# Matching a Rhodanese-Domain Surface, One Mutation at a Time

Suppose you had to cover a protein surface that changes character every few ångströms. Here it offers a positive arginine, there a negative glutamate, and between them lie exposed aromatic and greasy side chains. A binder has to answer each charge with its opposite, yet still bury enough greasy surface to hold on. That was the problem posed by our target, a rhodanese domain-containing protein from Cyanophyceae. Its site includes the arginines R28, R44, R66 and R75, the glutamates E30, E33 and E120, and greasy residues such as L29, W31 and I140.

The binder was a helical miniprotein of 94 residues. The structures and binding effects described here were all computed, not measured, and they could be wrong.

Target sequence: MTNNLFSSISHHQPSIEAESDVHVIKSRLEWGEPAFTILDVRDRSIYNEGHIMGAMSMPIDGLADRAGSSLDHKRDIYVYGMNEEQTTQAAQTLRSAGFFNVSKIKGGFGAWKAIGGATEGIIEALTLPGADDYNVVSRIQNHLEHQQK

Starting binder: DEELREFFLAEIRLIEYRFRVNSKRLEKLMEKKGASREIRRRFMTALRQRFRREMAKNLGKLKNRKEFDAFMYKLWGALEKYAFEVLEALDEAD

Co-folded model of the target and the binder:
């Protein structure tokens, strides 16, 4: 079977649960339906050091107002904080602000790193990715540098 | 406005990451189908050029999150179509 390669690996995601395992997030990030947002509600400085690939920084202070001004209330949102308590507080804040599809990322950034999830940030950018990711990034960067002109 | 700019930057990083991951999978599948290194290089170069063209054509025109979502679906569909055409060509060459 040779047709629809990306269709067979790009899969329509079911409705999101109140809490999600990091493997579910990784699968959606890489292969799943787009139109979702990952919110990092930790302090901006901690976000800058390292965070989940594609996550937006939206610190917990003022979260309801900032999310309300920039995100559709029906958008799928995956949220993580510094610990379970902050993550739960963030999810509660978002749900109370009228967001319908909020999911806590179980285990947060630590669990994400433990499964080899892709990361961004100053410190995380200096840390080598897994061998597979490192090889791909290096080859693509070299190629893109020759083509960016 | 600040939040919208942060959204755009995050989405661009996500688009580039997804492209890299899916390009790697396509190249591996081409290799399994017997495509030589030279053939794979040609097709991956064409795929990257098409991706860059679509990004350059569209990013400056996107004004909100809804338009970005629509672009993501369209870009994904176009990349799927290209991958399908490449794999069909390899099967027909046999």
């Amino acid at each position: 079977m040779t047709n629809n390669l990306f269709s067979s690996i790009s899969h329509h995601q079911p409705s999101i649960e109140a809490e999600s395992d990091v493997h579910v997030i990784k699968s959606r990030l890489e292969w799943g339906e787009p139109a979702f947002t990952i919110l990092d509600v930790r302090d901006r400085s901690i976000y800058n050091e390292g965070h989940i690939m594609g996550a937006m920084s939206m610190p917990i202070d003022g979260l309801a107002d900032r999310a309300g001004s920039s995100l559709d209330h029906k958008r799928d949102i995956y949220v993580y904080g510094m610990n379970e308590e902050q993550t739960t507080q963030a999810a509660q804040t978002l749900r109370s602000a009228g967001f319908f599809n909020v999911s806590k990322i179980k285990g947060g950034f630590g669990a994400w790193k433990a499964i080899g999830g892709a990361t961004e940030g100053i410190i995380e950018a200096l840390t080598l990715p897994g061998a597979d990711d490192y090889n791909v990034v290096s080859r693509i960067q070299n190629h893109l540098e020759h083509q960016q002109k | 406005d600040e939040e919208l700019r942060e959204f755009f930057l995050a989405e661009i990083r996500l688009i580039e990451y997804r492209f890299r991951v899916n390009s790697k999978r396509l190249e591996k599948l081409m290799e399994k189908k017997g495509a030589s290194r030279e053939i794979r290089r040609r097709f991956m170069t064409a795929l990257r050029q098409r991706f860059r063209r679509e990004m350059a054509k569209n990013l400056g025109k996107l004004k909100n999150r809804k338009e970005f979502d629509a672009f993501m679906y369209k870009l994904w569909g176009a990349l799927e179509k290209y991958a399908f055409e490449v794999l069909e060509a390899l099967d027909e060459a046999d």

Each trial altered the working design, meaning the best binder found up to that point.

## Trial 1: K28L, R65H and Y73M

These three mutations together scored below the working design in predicted binding. In the binder's first helix, K28 had no steady contact with the target. In the third helix, R65 hydrogen-bonded to the backbone of the target's S70 and lay against L71, while Y73 hydrogen-bonded to E33 and rested on E33 and P34. The model gave no trustworthy placement for the variant, so its new contacts are unknown. Methionine cannot make tyrosine's hydrogen bond, which may have contributed, but the three changes cannot be separated. The working design stayed as it was.

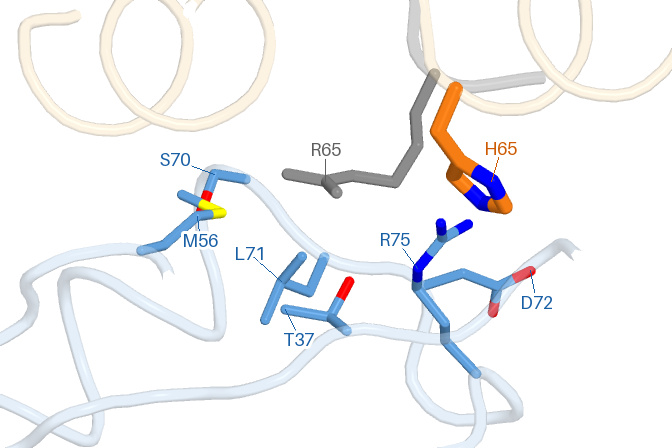
R65H, with the variant laid onto the earlier design's pose: old side chain gray, new one orange, and target residues including S70, L71, D72 and R75 blue. Throughout, dashed lines are the polar contacts of just the one model drawn; the text follows the consensus of the predictions, so the two can differ.

## Trial 2: R25Y

R25Y brought a predicted gain and was carried forward. Position 25 sits on the first helix, where both the old arginine and the new tyrosine lay against the target's W31. Tyrosine offers W31 an aromatic partner, which is a plausible reason for the gain. There were changes elsewhere too. The binder's W76 picked up a hydrogen bond to the backbone of W31 and contacts with G32 and E33, while E3 lost its packing against R66.

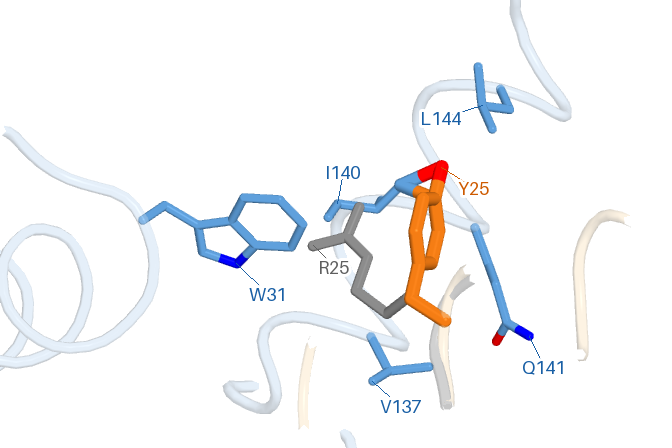
R25Y, with the old binder laid onto the new pose, near target residues W31, V137, I140, Q141 and L144.

## Trial 3: E3R

Predicted binding fell far below the working design with E3R. Near the start of the first helix, E3 had formed a salt bridge with the target's R66. Arginine reverses the charge, so the likely reason is that attraction gave way to repulsion between two positive groups. No reliable pose came back to confirm it. E3 was kept.

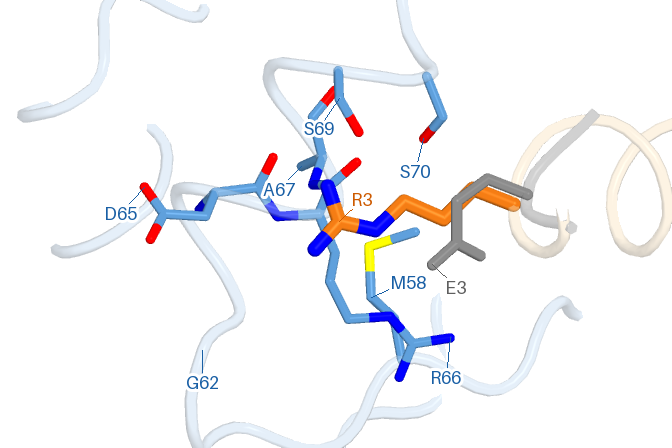
E3R, with the variant laid onto the earlier design's pose, near target residues D65, R66, S69 and S70.

## Trial 4: Y73L

Y73L carried a large predicted loss. The third-helix tyrosine had hydrogen-bonded to the target's E33 and rested against E33, P34 and A35. Leucine is greasy but has no hydroxyl group, so it could not replace that hydrogen bond, and this probably mattered. The variant's own contacts could not be read with confidence. Y73 remained in the working design.

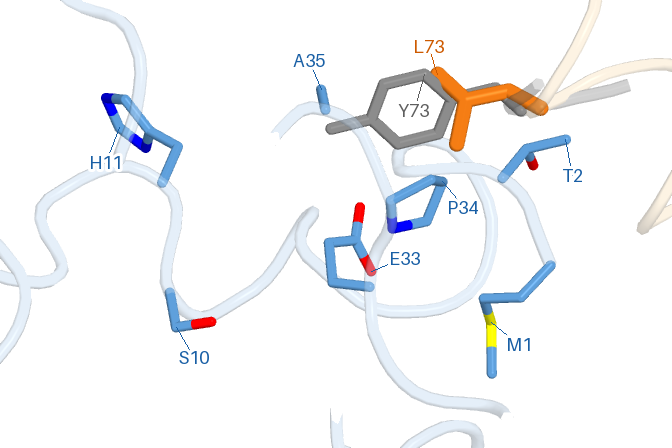
Y73L, near target residues including E33, P34 and A35.

## Trial 5: E6R

This first-helix mutation scored far below the working design in predicted binding. E6 had formed a salt bridge with the target's R44, whereas R6 placed a second positive charge close to it. Repulsion between the two is the natural inference. The whole pose also shifted, and the binder's R65 lost its contact with L71. The next trial therefore started from E6 again.

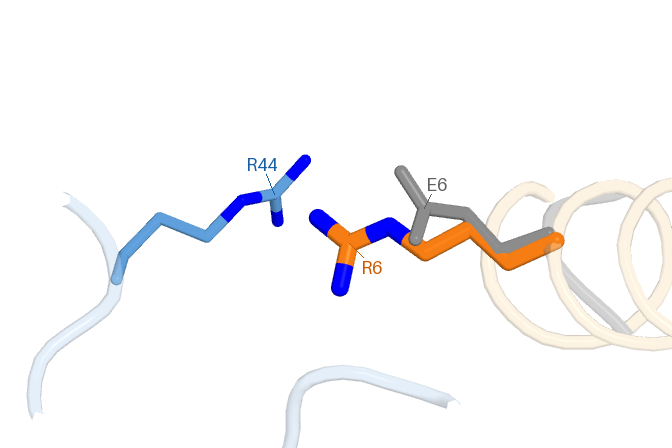
E6R, with the old binder laid onto the new pose, near target residue R44.

## Trial 6: R13M

With R13M, the model predicted a large loss. R13, on the first helix, had lain against the target's E120 and formed a salt bridge with it. Methionine is uncharged, so it could not keep that salt bridge, which is the likeliest explanation. No dependable pose showed what M13 did instead. R13 stayed.

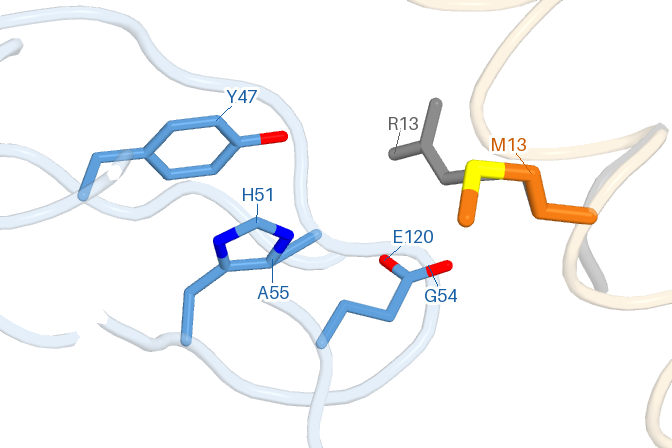
R13M, with the variant laid onto the earlier design's pose, near target residues Y47, H51, G54, A55 and E120.

## Trial 7: V21I, Y25W and W76F

The combination landed far below the working design in predicted binding. On the first helix, V21 had no steady contact and Y25 lay against the target's W31. On the third, W76 hydrogen-bonded to the backbone of W31 and covered G32, E33 and P34. Phenylalanine has no group to make that hydrogen bond, so W76F may have hurt. Still, the three mutations came together and gave no trustworthy pose, so the blame cannot be assigned. None was kept.

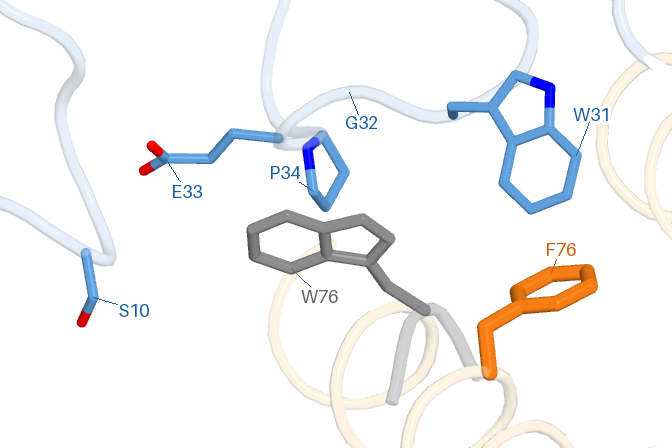
W76F, with the variant laid onto the earlier design's pose, near target residues S10, W31, G32, E33 and P34.

## Trial 8: L14E

L14E scored far below the working design in predicted binding. The first-helix L14 had rested against the target's L29, one greasy side chain on another. Glutamate brings a negative charge, which is costly to bury against leucine and offers a likely reason for the loss. The new side chain's position was not predicted with confidence. L14 was retained.

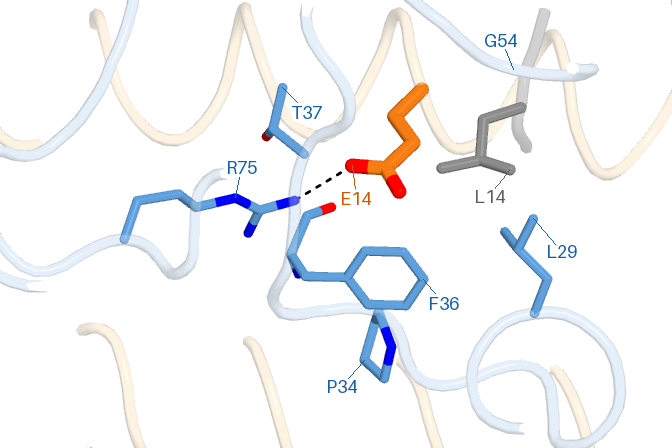
L14E, near target residues L29, P34, F36, T37, G54 and R75.

## Trial 9: L29R

Here the prediction was a loss, though not among the largest. The binder's own L29, late in the first helix, had no steady contact with the target, and neither did R29. The changes appeared elsewhere: R18 gained packing on the target's L29 and N22 on F6, but W76 lost its hydrogen bond to the backbone of W31 and its contacts with G32 and E33. Those losses may matter, but nothing at position 29 itself explains the result. The binder kept L29.

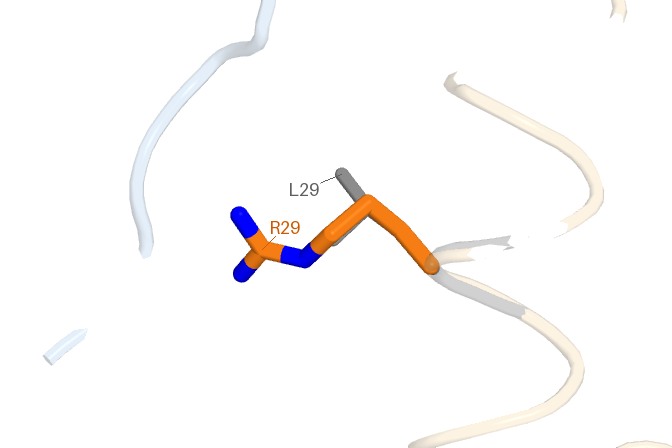
L29R, with the old binder laid onto the new pose; no target residue is close enough to be drawn.

## Trial 10: L14I

L14I scored above the working design in predicted binding, and isoleucine was carried forward. It kept the contact with the target's L29 and added one with G54. Isoleucine is as greasy as leucine but differently branched, so it may simply have fitted this spot better. The pose shifted as well, and the binder's R65 lost its packing on L71, so the gain was not a matter of adding contacts everywhere.

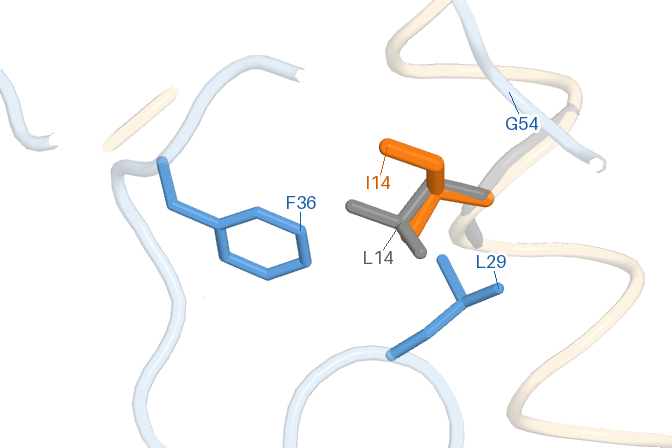
L14I, with the old binder laid onto the new pose, near target residues L29, F36 and G54.

## Trial 11: Y73R

Y73R fell below the working design in predicted binding. Arginine did form a salt bridge with the target's E33, but tyrosine's hydrogen bond and its packing on E33 and P34 were gone. The likely lesson is that charge alone did not replace a side chain that is both aromatic and polar. As the pose shifted, E3 lost contact with S70, M72 lost contact with P34, and W76 lost its hydrogen bond to the backbone of W31. Y73 was kept again.

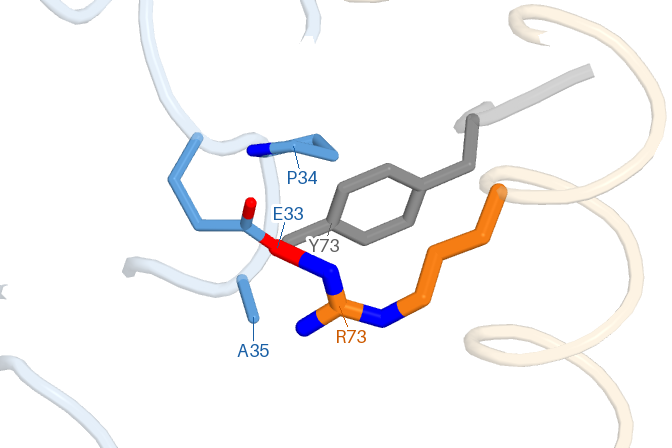
Y73R, near target residues E33, P34 and A35.

## Trial 12: R13K, Y73R and W76M

As a group, these mutations gave a predicted loss. K13 kept the salt bridge with the target's E120 but lost R13's hydrogen bonds to Y47 and to the backbone of A55. R73 formed a salt bridge with E33 and touched P34. M76 was left with only a faint contact with I9, where W76 had covered G32, E33 and P34 and hydrogen-bonded to the backbone of W31. Methionine's lack of an aromatic ring may have cost packing, but the trial cannot isolate it. The pose also shifted, and E3 lost its salt bridge with R66. The working design did not change.

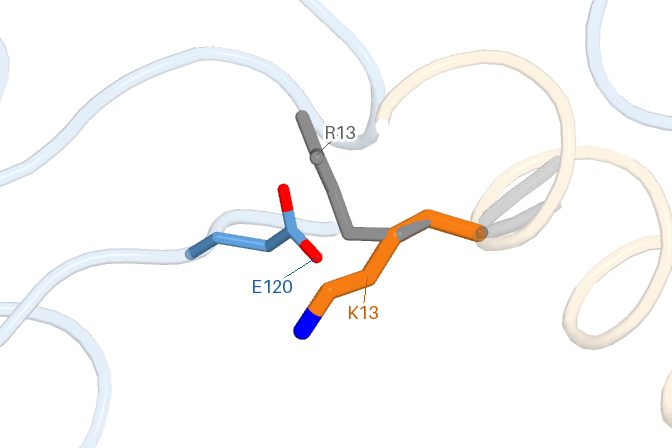
R13K, with the old binder laid onto the new pose, near target residue E120.

## Trial 13: E3D, Y25E and R65E

Together these three scored above the working design in predicted binding, and all were carried forward. D3 kept the salt bridge with the target's R66 but gave up contact with S70. Y25 had lost its steady contact by this stage, and E25 now lay against N4. The clearest change was on the third helix: R65 had hydrogen-bonded to the backbone of S70, whereas E65 did so to the backbone of D72 and formed a salt bridge with R75. A negative side chain beside a positive one is a sensible reason for improvement, though the gain belongs to the set, and the pose shifted too.

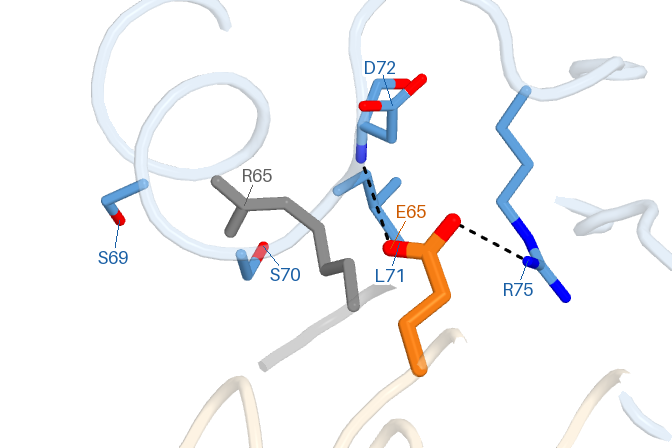
R65E, near target residues S69, S70, L71, D72 and R75.

## Trial 14: R13K, K24L and L59V

The predicted binding was level with the working design. K13 again held its salt bridge with the target's E120 while losing the hydrogen bonds to Y47 and the A55 backbone. Position 24 touched nothing steadily before or after. On the second helix, V59 lost L59's contact with I140, perhaps because valine is smaller. E6 gained packing on M56 as the pose shifted. Small effects may have cancelled out, but the contacts do not settle it. None of the three was adopted.

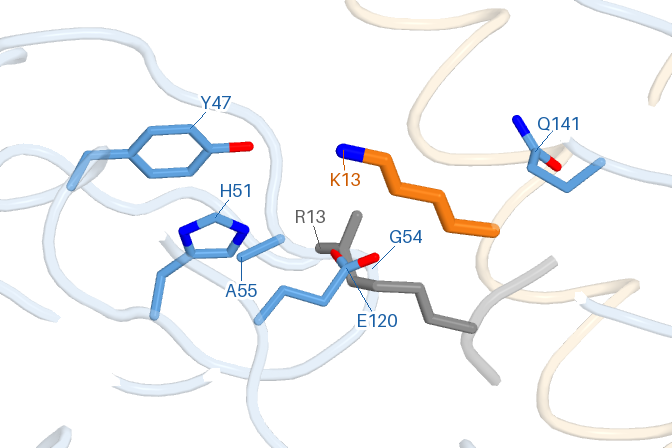
R13K, near target residues Y47, H51, G54, A55, E120 and Q141.

## Trial 15: E11Q, V21L and N22R

This first-helix trio scored below the working design in predicted binding. E11 had formed a salt bridge with the target's R75, and Q11 made only faint contacts with F36, T37 and R75. L21 kept V21's contact with E30 but lost the one with W31. R22 gained W31 but gave up N22's packing on L5 and its hydrogen bond to the backbone of E30. New contacts from I14 to F36 and from E25 to W31 did not rescue the score. Glutamine's missing charge is one possible factor among three, and the working design kept all its residues.

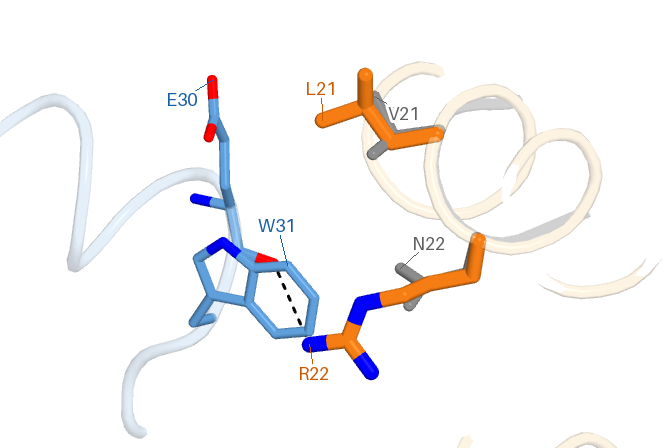
N22R and V21L, with the old binder laid onto the new pose, near target residues E30 and W31.

## Trial 16: E11Q

Alone, E11Q made almost no difference to predicted binding. The salt bridge with the target's R75 was lost, but Q11 hydrogen-bonded to R75 and to the backbone of F36. Glutamine is neutral yet still polar, so those bonds may have made up for the lost charge. The pose shifted, I14 gained contact with F36, and N22 gained contact with W31. This result makes E11Q an unlikely sole cause of the previous trial's loss. E11 stayed.

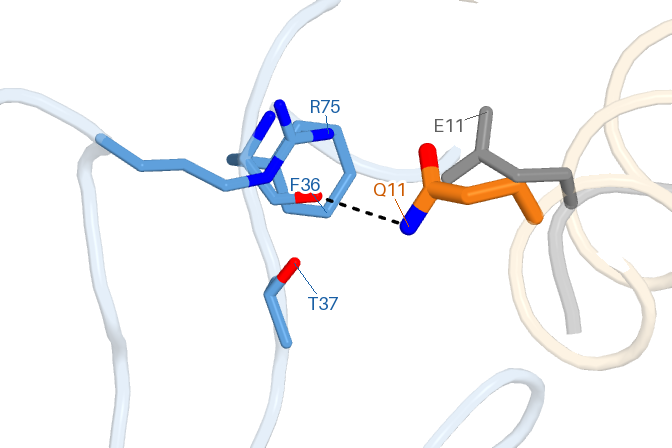
E11Q, near target residues F36, T37 and R75.

## Trial 17: K24L

K24L also came out even with the working design in predicted binding. Neither lysine nor leucine made steady contact with the target from this first-helix position, so there was little for the swap to gain or lose directly. The pose shifted slightly in the model's account of the complex, without a listed change in contacts. K24 was kept.

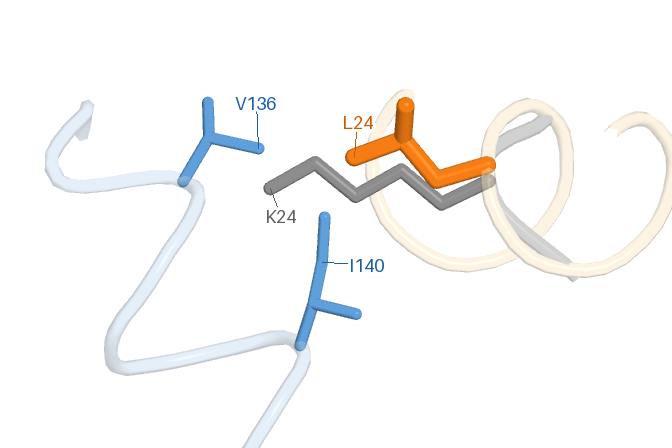
K24L, with the old binder laid onto the new pose, near target residues V136 and I140.

## The final design

The best design was the one reached with E3D, Y25E and R65E, which also carried the earlier L14I. Relative to the start, it differed by E3D, L14I, R25E and R65E. It scored far above the starting binder in predicted binding, and its interface was modelled with confidence.

Final binder: DEDLREFFLAEIRIIEYRFRVNSKELEKLMEKKGASREIRRRFMTALRQRFRREMAKNLGKLKNEKEFDAFMYKLWGALEKYAFEVLEALDEAD

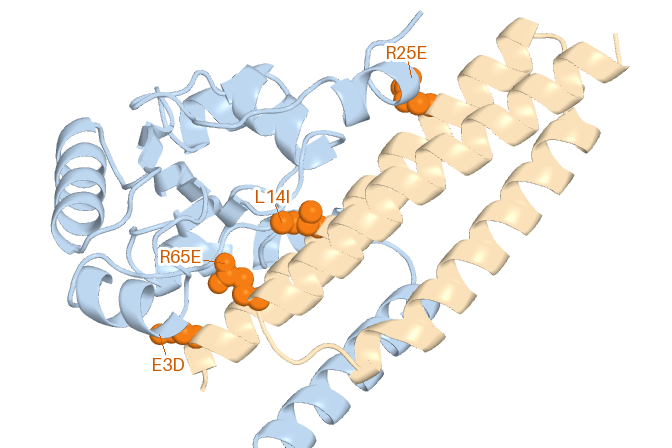
The whole final complex, with the target pale blue, the binder pale orange, and the side chains that differ from the start shown as orange spheres.

## What this target wants from a binder

The predictions favor matching the target's charges one by one. Binder positions 3 and 6 want acids, facing the target's R66 and R44; arginine at either brought a large predicted loss. Aspartate at 3 was tried only alongside other mutations. Position 13 wants a positive side chain for E120. Methionine fared badly there, while lysine kept the salt bridge but was tested only in groups, one below the working design and one level with it. Glutamate at 65 suits R75 and belonged to a winning set, though its own share is unknown. At 11, glutamate and glutamine were predicted to do equally well.

Between the charges, position 14 wants a greasy side chain against the target's L29. Isoleucine was favored over leucine, and glutamate should be avoided. Position 73 wants tyrosine, which both packs and hydrogen-bonds near E33 and P34; leucine and arginine each fell short alone. Tryptophan at 76 covers a broad stretch from W31 to P34, and its replacements appeared only in groups that lost, so the case for keeping it is suggestive.

Other positions call for more caution. At 25, tyrosine improved on arginine, and glutamate later entered with a winning set, so no single chemistry is settled. V21 and N22 are best left alone, since changing them together with E11 gave a predicted loss that E11Q alone did not. Position 24 appears free to vary between lysine and leucine, but position 29 shows that a residue without steady contact can still matter: arginine there was predicted to weaken binding.